The target is a DUF3343 domain-containing protein from Oscillospiraceae, and the binder is a nanobody; residues are numbered sequentially along each chain.

Target sequence: MNTTAVSMPSVTLAIKAKRMFNEQGFTCTVKRAANVSENGCTHMIVVNGAPEIVIAFLDKYNIAYGKLLGGAMPQ

Starting nanobody sequence: EVQLVESGGGLVQPGGSLRLSCVGSGRSLSTLTLGWYRQAPGQEPEFLARIFLDGDAIYADSVKGRFTISRDLAKSTVYLQMDYLKPEDTAVYYCNAFNARFGVDAWGQGTQVTVSS

Computed backbone of the complex, before any changes:
Amino acid sequence: MNTTAVSMPSVTLAIKAKRMFNEQGFTCTVKRAANVSENGCTHMIVVNGAPEIVIAFLDKYNIAYGKLLGGAMPQ
Amino acid sequence: EVQLVESGGGLVQPGGSLRLSCVGSGRSLSTLTLGWYRQAPGQEPEFLARIFLDGDAIYADSVKGRFTISRDLAKSTVYLQMDYLKPEDTAVYYCNAFNARFGVDAWGQGTQVTVSS
């Protein structure tokens, strides 16, 4: 299972995402971004899951996010 | 320890339907997210569908509207209903059970689906 990083617009959204991912059996951690990105994201989440699953989850639960920062299909 | 066994694969004509089953043992499926993947020879595995602990599901764009994931927790079984099958759906189909909090990332042995006229 791949690890996926996604930038988040706020710590509040990052914590919400962490809680919801953890409730569904994923490991999700919140980290402060080393640099504030041009889209204003100050935090990121790192999720133990493939990028398409992570993005689909965020979309389904209406959690706003910035950019997909990395990840690949799991095998 | 979670073990998964897929079944229900086979040869089907284009436009046909097939339902795959994946029976789990060792832990209740109610505590696991459950997914389906497929892999054709020489290709990377492709995510298809996943059902979460709350029963909600997500689908890959390539199969939305044609494939449906469901589960019967009493029978410890997750299903993939595949409709309007195309030759491009030919692959080995795998189920996955996952929950990082329990250290579970289990895969079945796969079941072959062949769509050919």

Both the structures and the effects on binding described here are computed from models, and none has been tested by experiment.

The first variant carries two CDR2 mutations, F52L and D54G, and its modelled interface improves on that of the starting design, so both are kept. The start has no reliably placed pose, which means there are no trustworthy old contacts to compare. In the new model, L52 rests against Q24, F57 and Y61 of the target, while G54 only grazes Q24. Leucine is a reasonable match for the apolar faces of F57 and Y61, but the two mutations arrive together and neither can be given the credit.

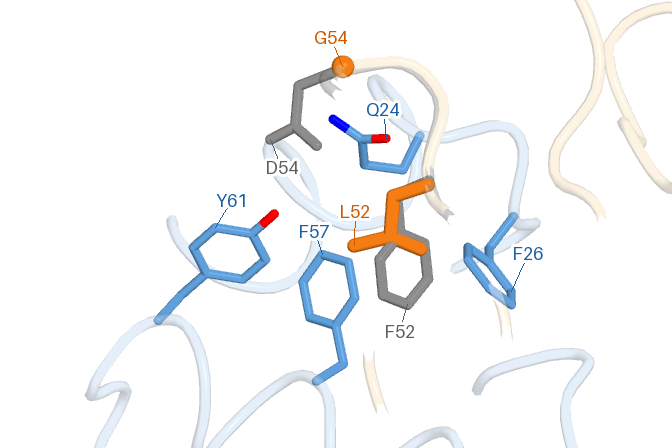
Close-up of F52L and D54G, with the old side chains in gray, the new ones in orange and target residues Q24, F26, F57 and Y61 in blue. The close-ups each come from a single predicted structure, whose polar contacts are dashed; the text goes by what most predictions agree on, which may be fewer bonds.

Next comes F98H, a single mutation in CDR3. The modelled interface improves again, and H98 joins the parent. The phenylalanine sits against M1 and F26 of the target; the histidine keeps F26 but gives up M1. Fewer contacts alongside a better result means that the contacts alone don't explain the gain. Histidine is smaller and more polar than phenylalanine while still aromatic, which may suit this spot better.

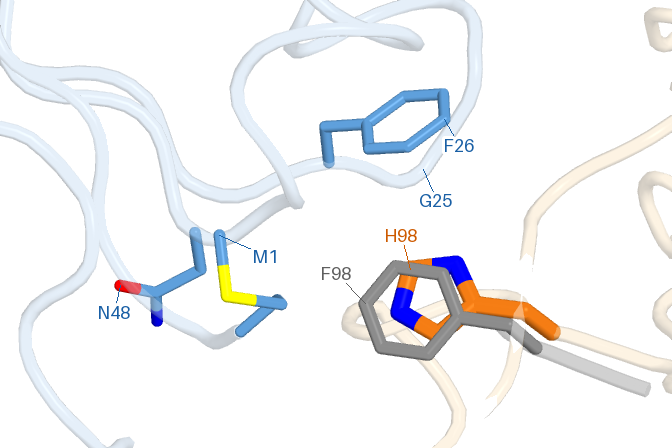
F98H in close-up, with target residues M1, G25, F26 and N48.

Four mutations enter together in the following variant: T33A in CDR1, R50L and L53I in CDR2, and A100S in CDR3. With all four in place the modelled interface improves, and the whole set is carried forward. A33 and L50 now both lie against the target's F26, where T33 touched only Q24 and R50 made slight contact with F26. I53 does just what L53 did, resting on Q24 and bonding to it through its own backbone. S100 keeps the backbone-to-backbone hydrogen bond that A100 makes with G25, and its side chain adds hydrogen bonds to T27 and to the backbone of G25 and T27, as well as contact with N48. Elsewhere, the backbones of G54 and A57 gain hydrogen bonds to Q24 and K60, and N99 settles on G25. Apolar side chains near F26 and a small hydroxyl beside the loop are both plausible contributors, but the shares can't be separated.

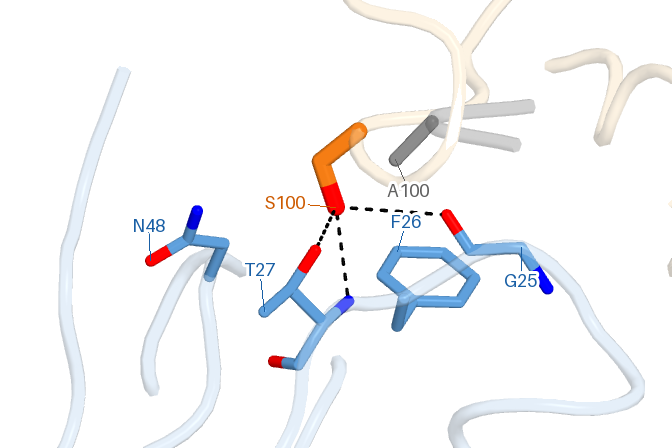
Close-up of A100S beside target residues G25, F26, T27 and N48.

L52F puts a phenylalanine back at position 52 of CDR2, this time in the new parent. The modelled interface deteriorates, so L52 stays. F52 still reaches Q24 and F57 and picks up F26 and I53 of the target, but it loses Y61. The larger, flat ring probably fits this space less well than leucine, even though it touches more residues.

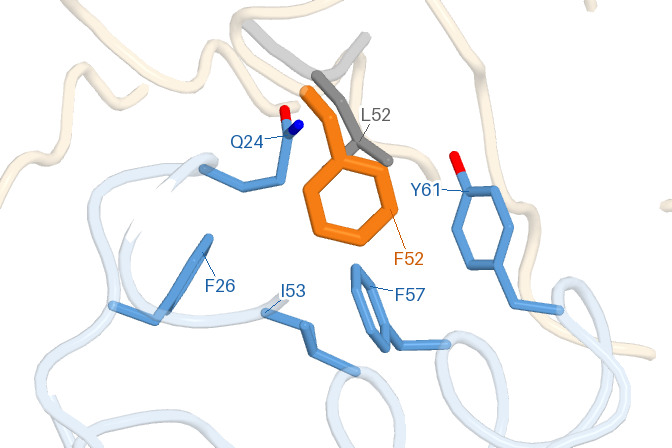
L52F in close-up, with target residues Q24, F26, I53, F57 and Y61.

In the V104I variant, a CDR3 valine becomes isoleucine, and the modelled interface is essentially unchanged; the parent stands. Neither side chain has a lasting contact with the target, which fits the flat result. The binder's I58 does lose its contact with K60, with no clear effect on the outcome.

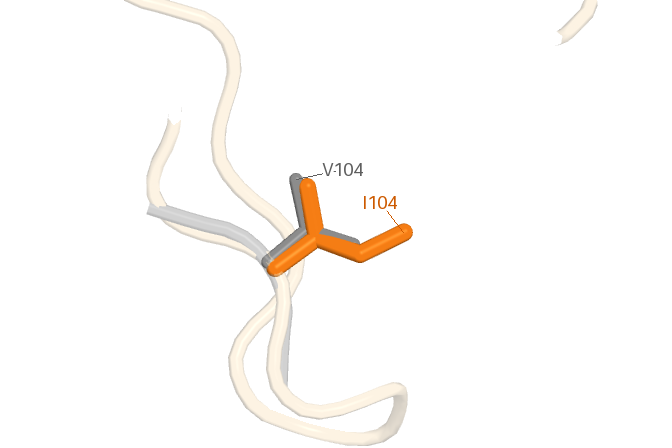
Close-up of V104I, where no target residue is near enough to be drawn.

A57F in CDR2 and S100L in CDR3 are tried as a pair. The modelled interface deteriorates, and neither is kept. F57 of the binder retains the backbone hydrogen bond to K60 that A57 makes. L100 holds its backbone bond to G25 and lies on T27 and N48, but it has no hydroxyl, so the side-chain hydrogen bonds to T27 and to the backbone of G25 and T27 disappear. A33, I58 and R101 also lose contacts, with F26, K60 and G25 respectively. The missing hydrogen bonds may account for part of the decline, though the bulkier residue at 57 could matter too.

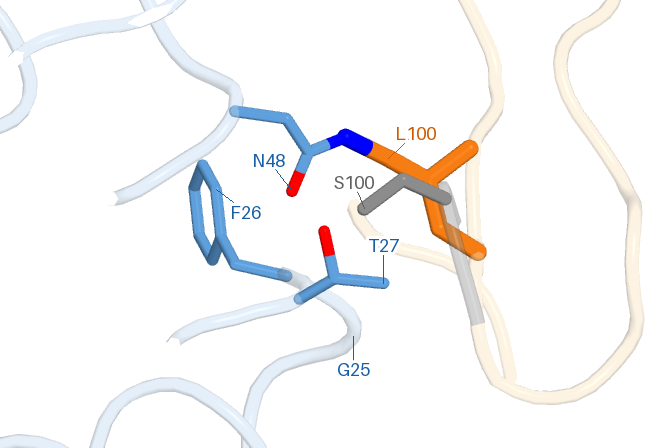
S100L in close-up, with target residues G25, F26, T27 and N48.

Another pair, L52D in CDR2 and S100R in CDR3, makes the modelled interface far worse, and the parent is unchanged. D52 forms a salt bridge with the target's K60, as D56 now does, but D52 keeps only F57 of the three residues L52 touched. R100 holds just the backbone bond to G25, and everything the serine side chain made is gone. L50 moves from F26 to F57, A33 leaves F26, and I53 loses its hydrogen bond to Q24; H98 gains one to the backbone of G25. New charge pairing evidently doesn't make up for the rest, perhaps because a charged group sits poorly among the apolar surfaces around position 52.

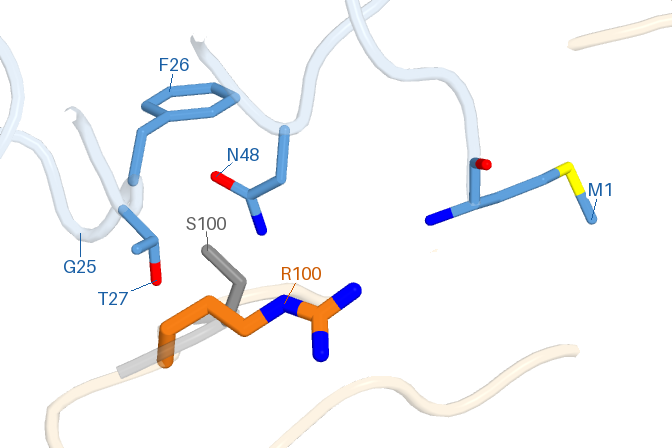
Close-up of S100R, with target residues M1, G25, F26, T27 and N48.

N99R and R101K both fall in CDR3, and together they make the modelled interface much worse; neither is adopted. In the parent, N99 rests on G25, while R101 lies on N22 and G25 and its side chain hydrogen-bonds to the backbone of N22. R99 makes only passing contact with G25, and K101 has no steady contact at all. Lysine keeps the positive charge, so charge alone doesn't seem to be what R101 provides. Contacts from A33, G54 and A57 are lost as well, and the two mutations can't be told apart.

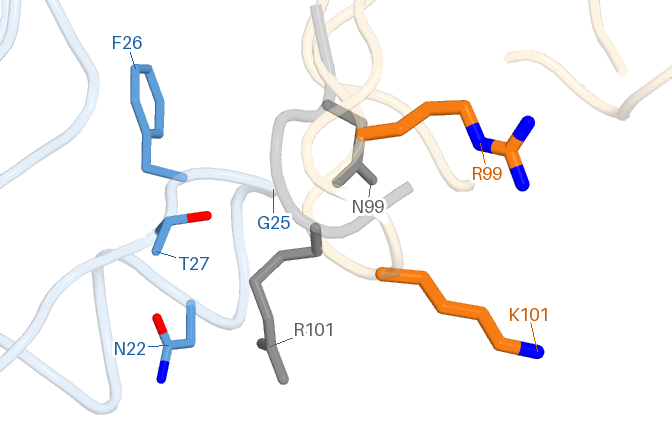
N99R and R101K in close-up, with target residues N22, G25, F26 and T27.

I53H changes a single CDR2 residue, and the modelled interface deteriorates sharply, so I53 remains. On contacts alone this is surprising: H53 still rests on Q24, still bonds to it through its backbone, and adds a side-chain hydrogen bond to the backbone of E23. The only listed loss is G54's backbone bond to Q24. That seems too small to explain so large a drop; swapping an apolar side chain for a polar ring may carry a cost that the contacts don't show.

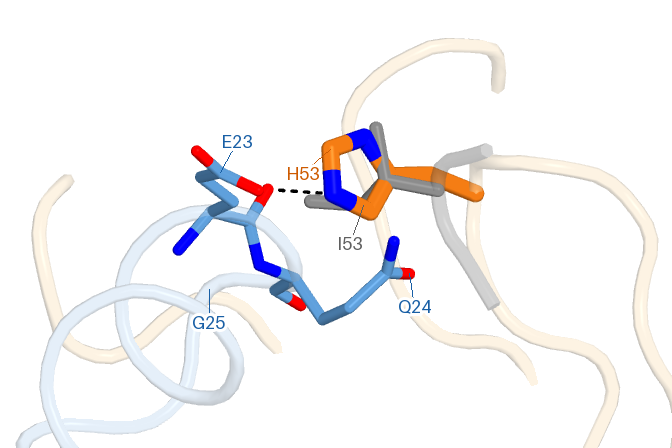
Close-up of I53H beside target residues E23, Q24 and G25.

The next variant combines L52V and A57D, both in CDR2. Its modelled interface is far worse, and the parent holds. V52 still reaches Q24 and F57 but not Y61, as expected of a shorter side chain. D57 loses the backbone hydrogen bond to K60 and only brushes that lysine, despite their opposite charges. I58 and N99 let go of K60 and G25, and S100 drops its bond to the backbone of T27, while H98 gains one to the backbone of G25. The damage can't be assigned to either mutation.

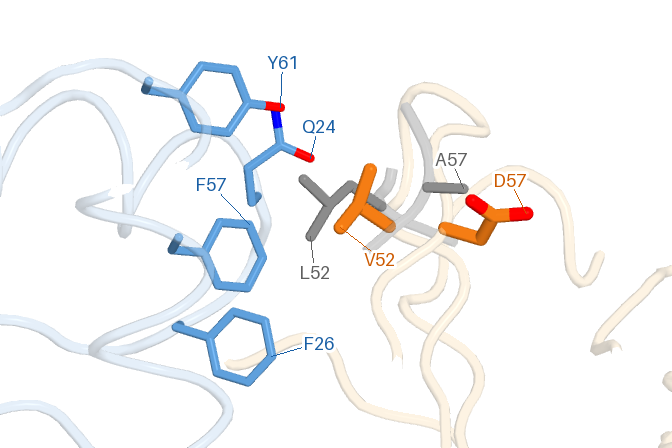
L52V and A57D in close-up, with target residues Q24, F26, F57 and Y61.

I53W and D56I also share CDR2, and with both present the modelled interface deteriorates severely; neither goes forward. In the parent, I53 sits on Q24, while D56 lies along K60 and hydrogen-bonds to Y61. The variant isn't placed reliably enough to read its contacts. An isoleucine can't replace the charge and hydrogen bonding of an aspartate, and a tryptophan is much larger than the residue it replaces, so either change could be harmful.

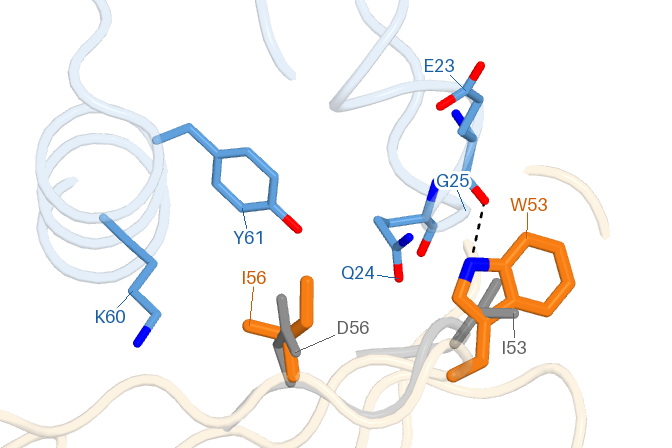
Close-up of I53W and D56I, with target residues E23, Q24, G25, K60 and Y61.

With D105N, near the end of CDR3, the modelled interface stays about where it was, and D105 is retained. D105 has only slight contact with the target's M1, whereas N105 rests on it more firmly. I58 loses K60 at the same time. Losing the negative charge appears to matter little here, which fits a position at the edge of the contact area.

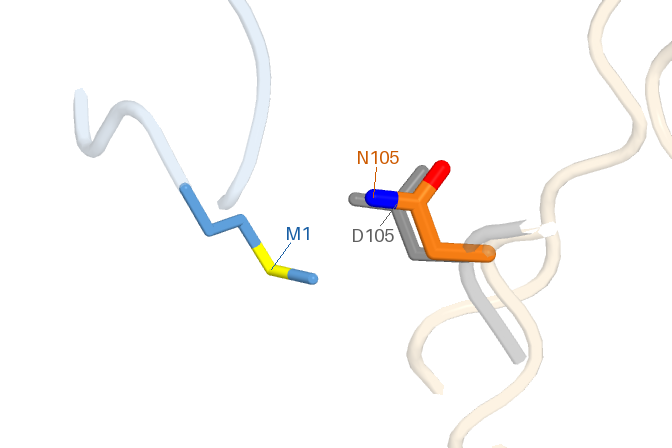
D105N in close-up, with target residue M1.

S100G and D105E are both CDR3 mutations. Together they weaken the modelled interface, and the parent carries on without them. G100 keeps the backbone bond to G25 but has no side chain to reach T27, N48 or the loop's backbone. E105 touches M1 as lightly as D105 did. N99 and R101 also lose their contact with G25. The missing serine side chain is the likelier cause, though the pairing leaves some doubt.

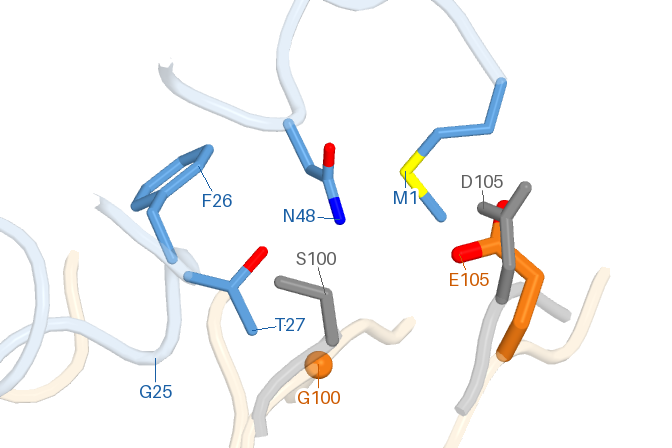
Close-up of S100G and D105E, with target residues M1, G25, F26, T27 and N48.

Four mutations come together again: L50R, I53L and D56L in CDR2, and S100T in CDR3. The modelled interface is far worse, and all four are dropped. The pose is too uncertain to show what the new residues do. What they replace is clear: L50 on F26, I53 on Q24, D56 on K60 and Y61, and S100 on the G25 to T27 loop. Arginine at 50 and leucine at 56 both reverse the polarity of the parent's residue, a plausible source of trouble, but no single change can be blamed.

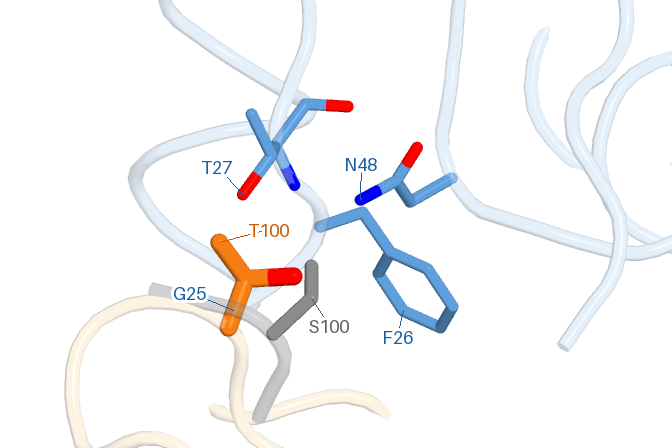
Close-up of S100T, with the variant laid onto the earlier design's pose, beside target residues G25, F26, T27 and N48.

G54N alters one CDR2 residue, and the modelled interface improves; N54 enters the parent. G54 offers only a backbone hydrogen bond to Q24. N54 keeps that bond, rests on Q24 and adds a side-chain hydrogen bond to Y61. A polar side chain that glycine lacks most likely explains the gain.

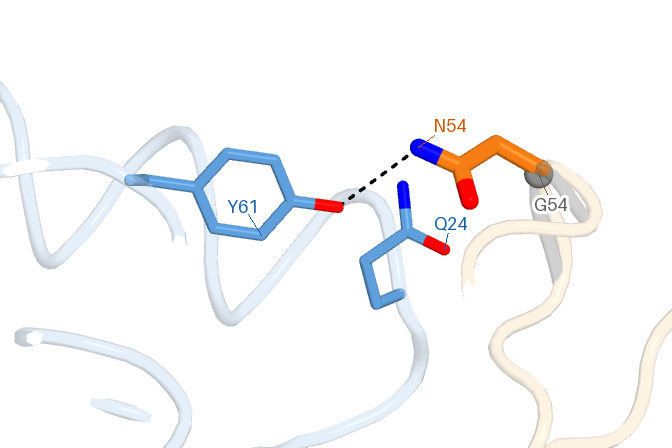
G54N in close-up, with target residues Q24 and Y61.

Built on that new parent, L52I in CDR2 and S100Y in CDR3 give a modelled interface that deteriorates, and both are set aside. I52 holds Q24 and Y61 but loses F57. Y100 keeps the backbone bond to G25 and lies on F26 and N48, yet the serine's side-chain hydrogen bonds are gone. R101 gains T27, and A33 loses F26. The large tyrosine may crowd this loop, but the change at 52 could also contribute.

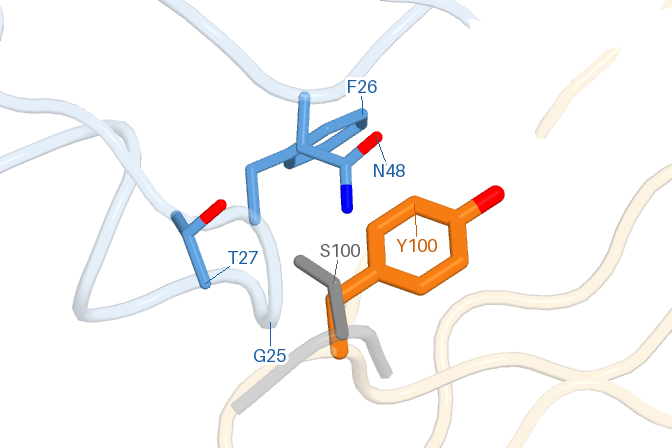
Close-up of S100Y, with target residues G25, F26, T27 and N48.

F102L, in CDR3, leaves the modelled interface much as it was, and F102 stays. Neither residue makes steady contact with the target, so the aromatic ring does not appear to be needed for binding in the model.

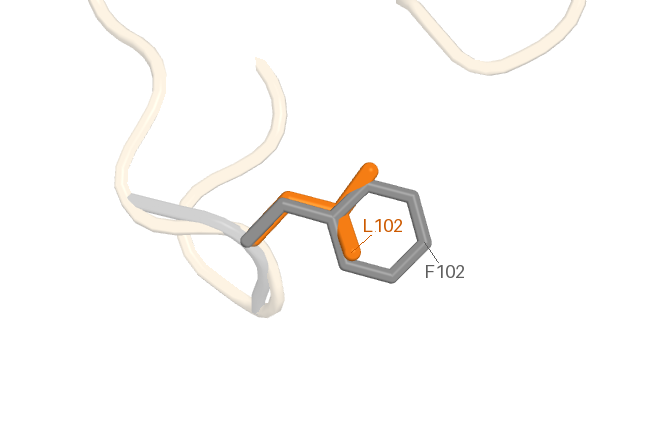
F102L in close-up, where no target residue is near enough to be drawn.

A33I enlarges the small CDR1 residue that lies against F26. The modelled interface becomes far worse, and A33 is kept. I33 touches more of the target, reaching Q24 and G25 as well as F26, but its neighbors shift: L50 moves from F26 to the target's I53, H98 leaves F26, and S100 trades its bond to the backbone of G25 for one to N48. The extra bulk probably crowds out better-placed residues.

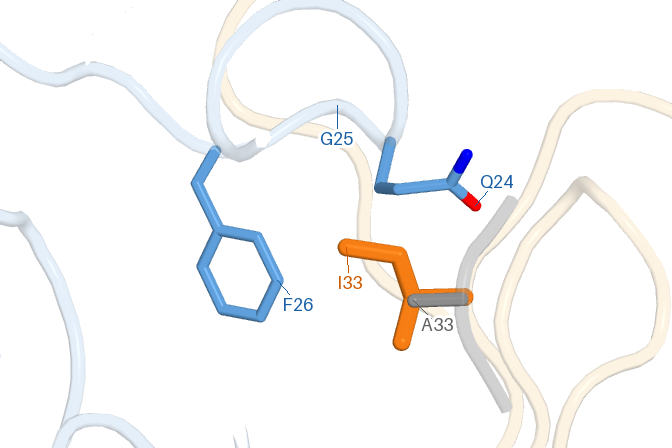
Close-up of A33I, with target residues Q24, G25 and F26.

The best design overall is therefore the parent that carries N54. It differs from the start by T33A, R50L, F52L, L53I, D54N, F98H and A100S, and its modelled interface is far better and confidently placed.

Final nanobody sequence: EVQLVESGGGLVQPGGSLRLSCVGSGRSLSTLALGWYRQAPGQEPEFLALILINGDAIYADSVKGRFTISRDLAKSTVYLQMDYLKPEDTAVYYCNAHNSRFGVDAWGQGTQVTVSS

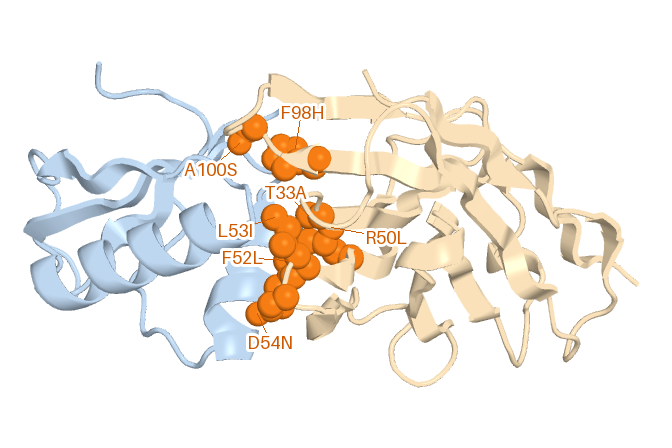
The whole final complex, with the target in pale blue, the binder in pale orange and the side chains that differ from the start shown as orange spheres.

For this target, the predictions favor a binder that covers the loop at G25, F26 and T27 and the helix running from E52 to Y61. Around F26, they favor a small residue at 33, since isoleucine there is strongly unfavorable, with apolar L50 and the compact aromatic H98 alongside. Position 52 wants leucine: phenylalanine alone is worse, and aspartate, valine and isoleucine all appear in poorer variants, though each with a partner. Position 53 favors isoleucine over histidine; tryptophan and a return to leucine fare badly only in combinations. Asparagine suits 54, where it reaches Q24 and Y61.

D56 faces K60 and Y61 and looks worth keeping, although its replacements were never tested alone. The same caution applies to A57, whose backbone bonds to K60, and to N99 and R101, which hold G25 and N22. At 100, a small side chain with a hydroxyl looks best: leucine, arginine, glycine, threonine and tyrosine all occur in worse variants, but always beside other mutations. Positions 102, 104 and 105 tolerate the single changes tried, so they offer more freedom. Above all, the predictions warn against judging a mutation by its number of contacts: L52F, I53H and A33I each gain some and still weaken the modelled interface.